An antibody Fv against a Hydrogenophaga Rieske protein

The surface in question, on the Rieske (2Fe-2S) protein from Hydrogenophaga, combines charged strands with loops carrying histidines and hydrophobic side chains. The binder covering it is an antibody Fv. Nothing here is measured in a lab: the structures are predicted, and every effect is judged from the computed interface.

Target: MTDWVDAGDASRLDAAGRTLVRIQGHQIVVFRSADTLHAIDDSCPHSGASLCTGRLDDSGHVKCPAHGLRFRLSDGRMAGSPKGAAALTARVYPVRVSDGVIQIQLGGDGG

Starting design: VH: EVQLVESGGGLVQPGGSLRLSCAASGFTSSNYAMTWVRQAPGKGLEWVSVILLKGLSFYADSVKGRFTISRHNSKNTLFLQMNSLRAEDTAVYYCARVQKQMYMDVWGQGTTVTVSS VL: DIQMTQSPSSLSASVGDRVTITCRASQSIYDDLNWYQQKPGKAPKLLIFAASKLQTGAPSRFSGSGSGTDFTLTISSLQPEDFATYYCQQYFDSSAITFGQGTKLEIK

Backbone model:
Amino acid sequence: MTDWVDAGDASRLDAAGRTLVRIQGHQIVVFRSADTLHAIDDSCPHSGASLCTGRLDDSGHVKCPAHGLRFRLSDGRMAGSPKGAAALTARVYPVRVSDGVIQIQLGGDGG
Amino acid sequence: EVQLVESGGGLVQPGGSLRLSCAASGFTSSNYAMTWVRQAPGKGLEWVSVILLKGLSFYADSVKGRFTISRHNSKNTLFLQMNSLRAEDTAVYYCARVQKQMYMDVWGQGTTVTVSS
Amino acid sequence: DIQMTQSPSSLSASVGDRVTITCRASQSIYDDLNWYQQKPGKAPKLLIFAASKLQTGAPSRFSGSGSGTDFTLTISSLQPEDFATYYCQQYFDSSAITFGQGTKLEIK
């Protein structure tokens, strides 16, 4: 059911350890962090700014460039404990490289 | 022309409540993150709270659960509701505009809160 | 929370001196550091943002440097109006902003 979808040549990660992919109507950024791949929605759940342009830190979070919110790449959870609004979560996708191609699962049981 | 003016400070007993206001002029405050920073007598600056767009807010641990930051966009005004006040909340309270979620570029003059029996 | 430690807590210097104030973060904050000046009875005023960028209107004798955990504010030639307390502030964690404890500069 939840097939792996080809998302482009893995060499796209060589220059900056990140690449923006557009597949089946999704805009997803793939990050290499600590030799692990992560796929996360490019649109910040707060205001829609591009996470692809955000700074990665040593704790595995990407910092949204618009408002400085940080999202953990492993599960998309926002750092901190907000009051007055629901905690935000960025959607993450299972990702791998197979035969030099980035592959992403867009639906199903991936977390 | 850009200005922030705090009000609502005063003397209050421990356990009491106060509501601080910060009136903005010369800019639309709902386009910015807005913050409260306090300074106890003779002490340094302590961040209290910030409100971002869409009502997302964060609080220092020392005030979490007791203070609520909010704003009224049509009045161009920021608020700090302070409940269950303690002696250690005694301070000058500043509001400030946060530019690009990076730095506090416009500050008000401060309003003094004294919590004393 | 990220702790910001300033050094020294206070110092005295003469007009014309070169003054250096340091700020240390308890973890890397990259260059997410601001410096503020506060004169007695006044609100703080932004001097430096992003570790090294001078705020519009701040005197050019002020400069900032550093990245990671160690940061420096320098006044190249101290002026009488520089008598103030200086604060560093990290914004790496925008959900838990913290200031250094301050450095009081007295001018002889």

Numbering is sequential along each chain. Binder residues are marked VH or VL, and all others belong to the target. At the start, CDR-H2 lies against His46, His67, Leu69 and Met78, while VL faces Arg55, Asp57, Lys63 and Arg70. Each mutant is made from, and compared with, the best design so far, called the working design.

1. The first mutant takes VH leucine 52 to valine and VH leucine 53 to asparagine. VH Leu52 rests on His46 and Leu69; VH Leu53 lies against His67 and hydrogen-bonds to His46 through its backbone. Predicted binding goes down. The asparagine keeps both partners, but the valine trades Leu69 for His67. A shorter reach and added polarity may each weaken the packing.

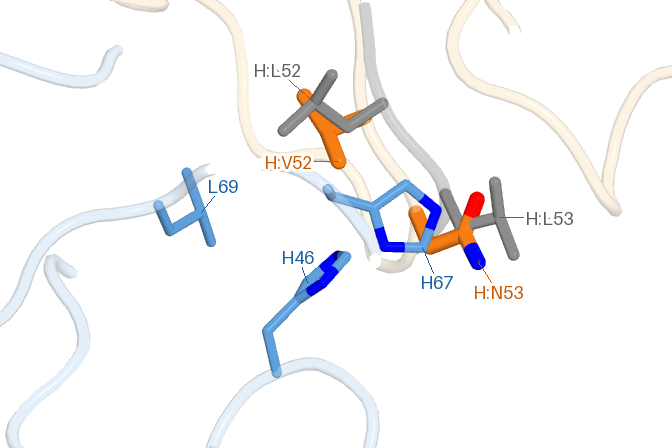
VH leucine 52 to valine and leucine 53 to asparagine beside His46, His67 and Leu69, with old side chains gray, new ones orange and target residues blue. Throughout, dashed lines are the polar contacts of just the one model drawn; only those that persist from model to model count as bonds in the text.

2. VH tyrosine 59, which lies against Lys83, goes to arginine, and VL aspartate 32, salt-bridged to Arg55 and Lys63, goes to glycine. The swaps render the binder far less potent in the prediction. No reliable pose emerges. Removing an acid from two basic partners and putting a positive charge near a lysine could both hurt.

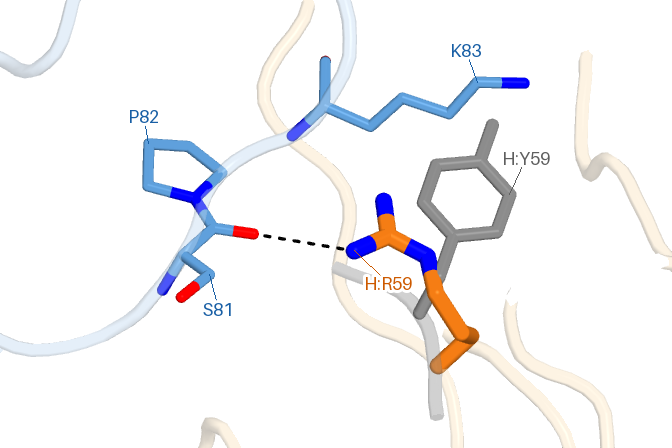
VH tyrosine 59 to arginine, with Ser81, Pro82 and Lys83.

3. VH glutamine 101 goes to serine and VL serine 95 to threonine. The old residues only graze Ala66 and Gly80, respectively. Predicted affinity increases, and this becomes the working design. The serine holds no steady contact, the threonine brushes Leu69, Ala79 and Gly80, and VL Phe92 gains a backbone hydrogen bond to Arg70. Since VH Lys54 and VH Leu56 lose contacts, the gain has no clear explanation.

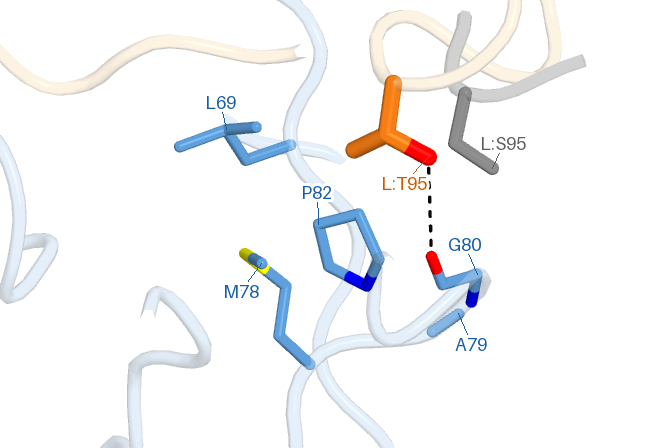
VL serine 95 to threonine, with Leu69, Met78, Ala79, Gly80 and Pro82.

4. VH phenylalanine 58 goes to tyrosine and VL aspartate 32 to phenylalanine. The former sits on Leu69, Met78 and Pro82; the latter pairs with Arg55 and Lys63. This mutant is probably a much weaker binder. Its placement is uncertain. Losing the acid is again a plausible cause, although a hydroxyl may also suit the hydrophobic patch poorly.

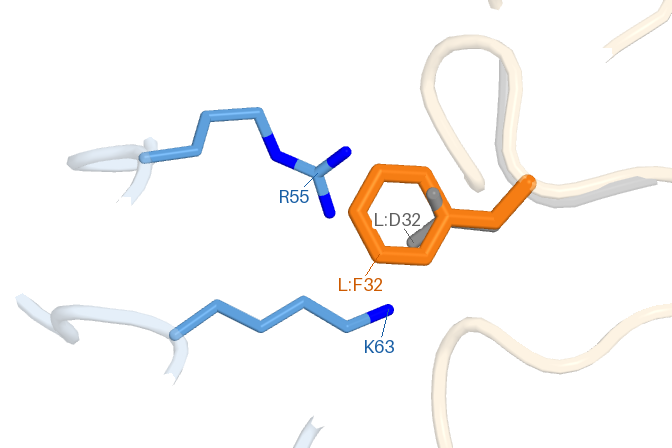
VL aspartate 32 to phenylalanine, laid onto the earlier design's pose, with Arg55 and Lys63.

5. VH leucine 53, against His46 and His67, goes to arginine. VL serine 94, hydrogen-bonded to the backbone of His67 and Gly68, goes to lysine. Together they strongly disfavor modelled binding. There is no dependable pose to inspect, but long cationic side chains may be hard to accommodate so near the target's backbone and its Lys63.

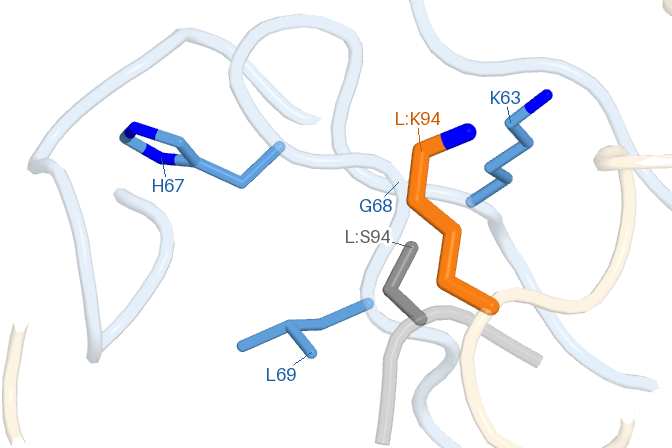
VL serine 94 to lysine, with Lys63, His67, Gly68 and Leu69.

6. VH leucine 52 goes to isoleucine and VH leucine 56 to histidine. The first now touches His46, His67 and Leu69, the second His46 and Ala86. The mutant is predicted to underperform the working design badly. The isoleucine loses His67, and the histidine leaves both partners for Leu88. Leucine's shape may matter at either position, though these changes seem modest for so large a drop.

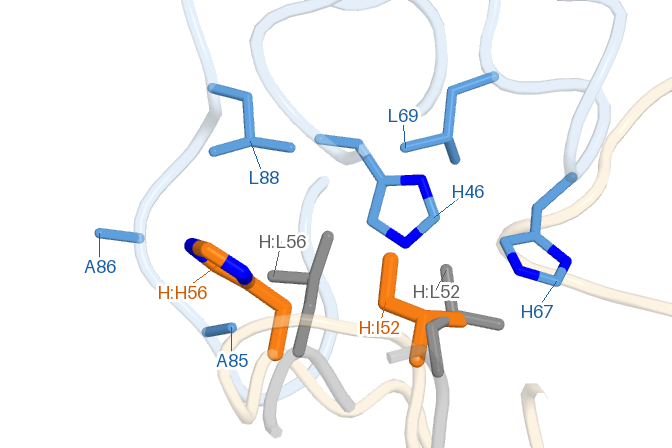
VH leucine 52 to isoleucine and leucine 56 to histidine, with His46, His67, Leu69, Ala85, Ala86 and Leu88.

7. VH leucine 52 goes to lysine and VH phenylalanine 58 to tryptophan. Both old residues touch Leu69, the leucine also meeting the two histidines and the phenylalanine Met78 and Pro82. Computed binding falls sharply. The model cannot place the Fv with confidence. A charge and a larger ring may both disrupt this hydrophobic cluster.

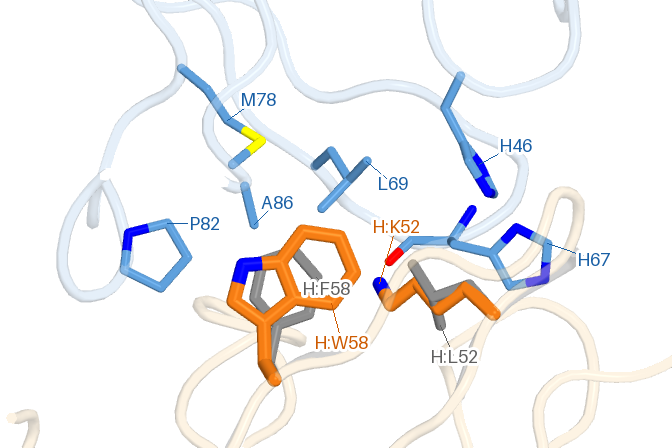
VH leucine 52 to lysine and phenylalanine 58 to tryptophan, laid onto the earlier design's pose, with His46, His67, Leu69, Met78, Pro82 and Ala86.

8. VH leucine 56, on His46 and Ala86, goes to valine, and VL aspartate 32, bridging Arg55 and Lys63, goes to glutamate. The pair makes the binder less potent by prediction. Glutamate keeps both salt bridges, but the valine moves to Leu88, the pose shifts, and VH Phe58 loses Met78. The longer acid or the shorter hydrophobe could be responsible. Retaining the charge may explain why this costs less than the other mutants at VL position 32.

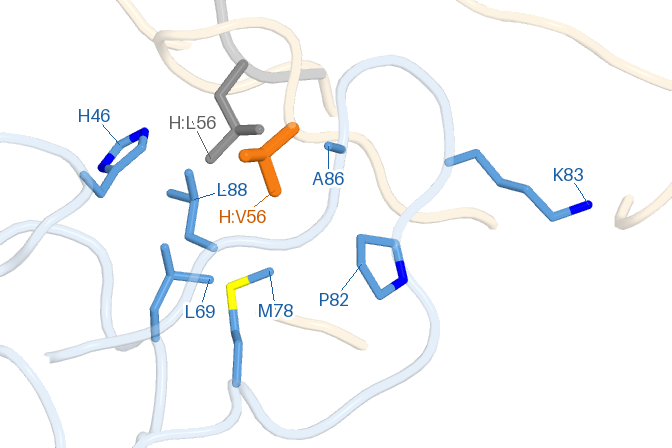
VH leucine 56 to valine, with His46, Leu69, Met78, Pro82, Lys83, Ala86 and Leu88.

9. VH methionine 102, which leans on His67, goes to threonine. VL serine 94, bonded to the His67 and Gly68 backbone, goes to valine. Modelled affinity rises, and both swaps join the working design. The threonine has no steady contact, while the valine settles on Gly68 and Leu69. VH Ser101 now touches His67 and hydrogen-bonds to the Ala66 backbone. Better nonpolar cover of Leu69 may help, but neither swap can take sole credit.

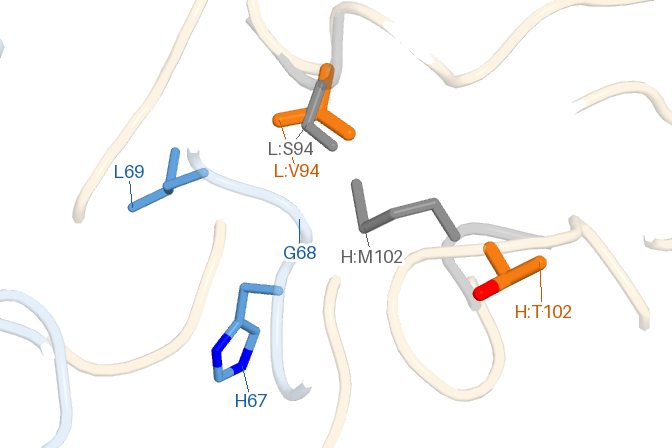
VL serine 94 to valine and VH methionine 102 to threonine, with His67, Gly68 and Leu69.

10. VH serine 101, at Ala66 and His67, goes to asparagine. VL tyrosine 30, which lies across Arg55 and Asp57 and hydrogen-bonds to the Asp58 backbone, goes to leucine. This is probably the weaker binder. The asparagine preserves the serine's contacts, and VL Asp93 gains a salt bridge to Arg70. The leucine still packs but cannot bond to Asp58, which is the likelier cost.

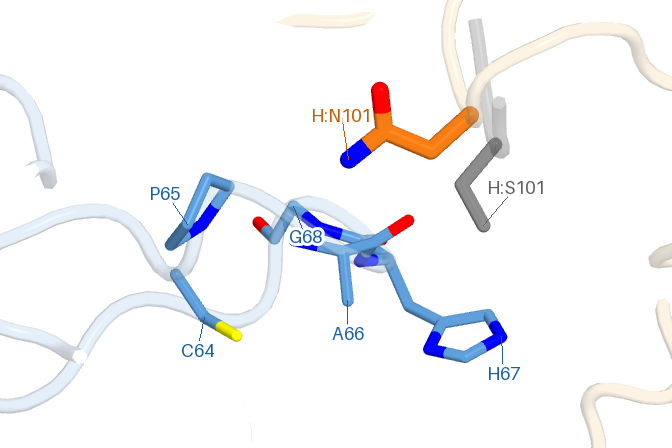
VH serine 101 to asparagine, with Cys64, Pro65, Ala66, His67 and Gly68.

11. VH serine 101 goes to glycine and VL aspartate 93 to glutamate. The serine engages Ala66 and His67, whereas the aspartate only skims Arg70 and Gly80. The predicted influence is about neutral, so the working design stays. Glycine gives up the hydrogen bond, and glutamate reaches Arg70 for a salt bridge. The effects may cancel, or both may be small.

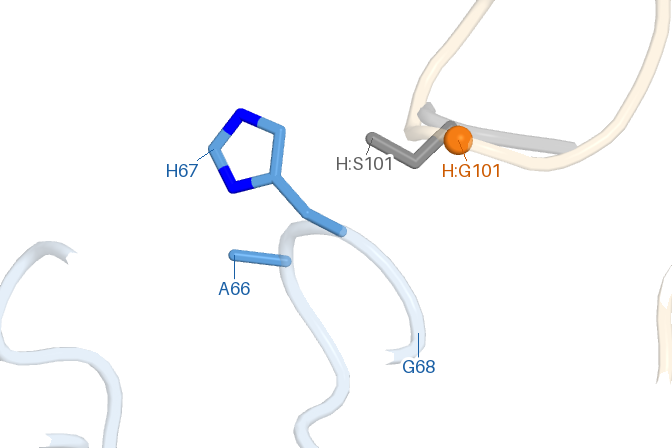
VH serine 101 to glycine, with Ala66, His67 and Gly68.

12. VH leucine 53, at His46 and His67, goes to phenylalanine. VL phenylalanine 92, which rests on Arg70 and bonds to it through its backbone, goes to leucine. The mutant trails the working design in the prediction. Both backbone bonds survive, and the leucine still meets Arg70, but the new ring leaves His67 for Ser47. It may be too bulky there, or Arg70 may prefer an aromatic neighbor.

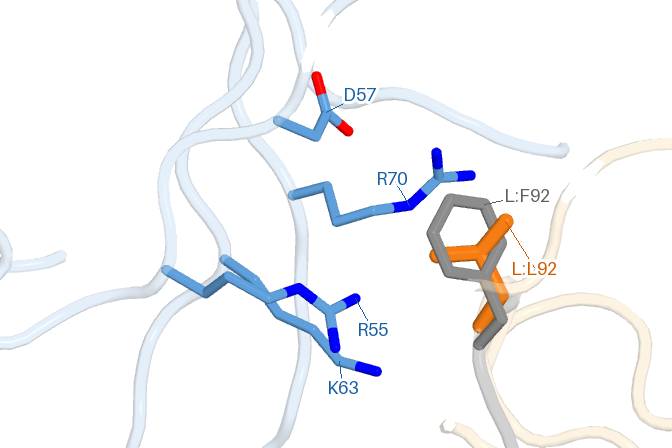
VL phenylalanine 92 to leucine, with Arg55, Asp57, Lys63 and Arg70.

13. VL valine 94, on Gly68 and Leu69, goes to alanine, and VL isoleucine 97, with no steady target contact, goes to threonine. Predicted binding is down. Alanine reaches only Gly68, and the threonine still makes no lasting contact. VL Phe92 and VL Thr95 lose hydrogen bonds to Arg70 and Ser81, suggesting that CDR-L3 sits less snugly.

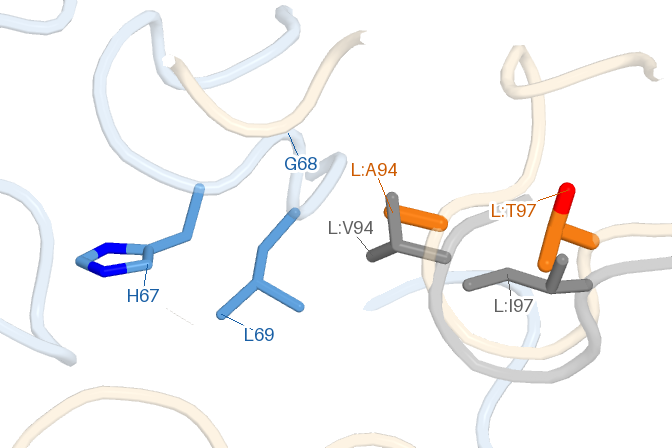
VL valine 94 to alanine and isoleucine 97 to threonine, with His67, Gly68 and Leu69.

14. VL tyrosine 30 goes to serine and VL valine 94 to glycine. The tyrosine spans Arg55, Asp57 and Asp58, and the valine covers Gly68 and Leu69. These swaps are expected to leave the binder far less potent. No convincing pose remains, presumably because two VL footholds shrink at once.

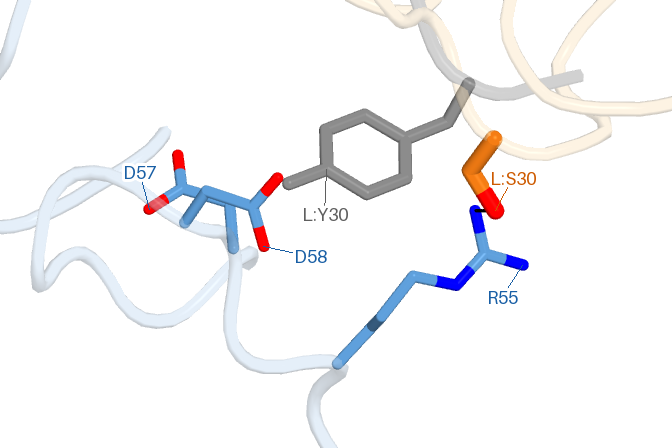
VL tyrosine 30 to serine, with Arg55, Asp57 and Asp58.

15. VH leucine 53, backbone-bonded to His46 and resting on His67, goes to proline. Predicted affinity increases, and the swap is kept. Proline retains both contacts, while VH Leu52 moves from His67 to Leu69 and VH Leu56 from Leu69 to Leu88. The gain belongs to this single swap. Its compact ring may hold CDR-H2 in a suitable shape, as asparagine, arginine and phenylalanine would not.

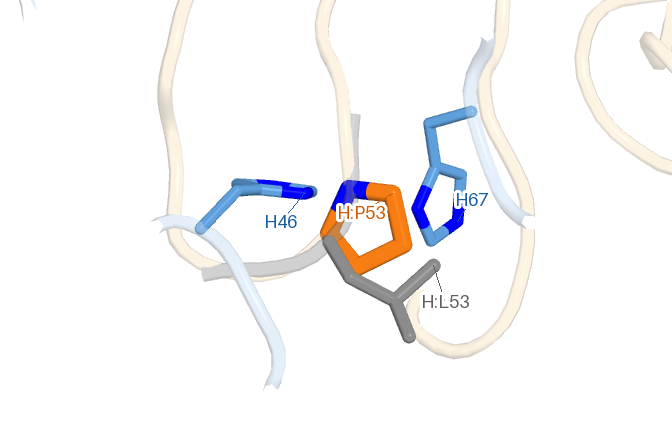
VH leucine 53 to proline, with His46 and His67.

Mutant 15 is the best overall, with a confidently modelled interface and far better predicted binding than the start. It carries VH Pro53, VH Ser101, VH Thr102, VL Val94 and VL Thr95.

Final design: VH: EVQLVESGGGLVQPGGSLRLSCAASGFTSSNYAMTWVRQAPGKGLEWVSVILPKGLSFYADSVKGRFTISRHNSKNTLFLQMNSLRAEDTAVYYCARVQKSTYMDVWGQGTTVTVSS VL: DIQMTQSPSSLSASVGDRVTITCRASQSIYDDLNWYQQKPGKAPKLLIFAASKLQTGAPSRFSGSGSGTDFTLTISSLQPEDFATYYCQQYFDVTAITFGQGTKLEIK

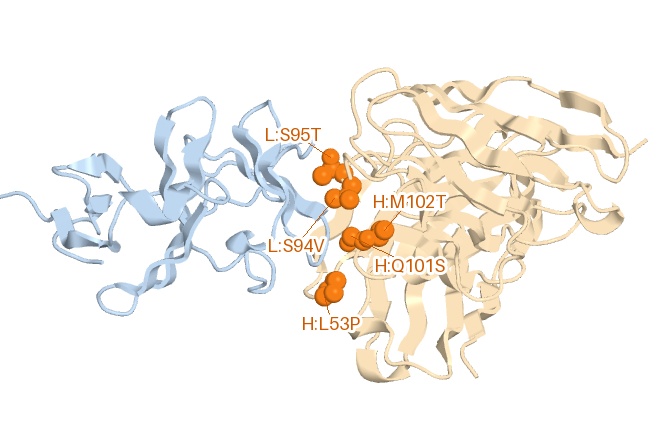
The final complex, with the target pale blue, the binder pale orange and side chains that differ from the start as orange spheres.

Against this target, the predictions favor close nonpolar packing around His46, His67 and Leu69. That means VH Leu52, VH Pro53 and VH Leu56 along the histidine-bearing loops, VH Phe58 on Leu69 and Met78, and VL Val94 over Gly68 and Leu69. A small residue appears sufficient at VH position 101. On the charged strands, they favor a short acid, VL Asp32, for Arg55 and Lys63, with VL Tyr30 reaching the Asp58 backbone and VL Phe92 against Arg70.

They argue against removing that acid, trimming VL positions 30 or 94, enlarging VH position 58, or adding positive charge near the histidines. Only the proline is tested alone, so the other preferences are inferred from paired swaps.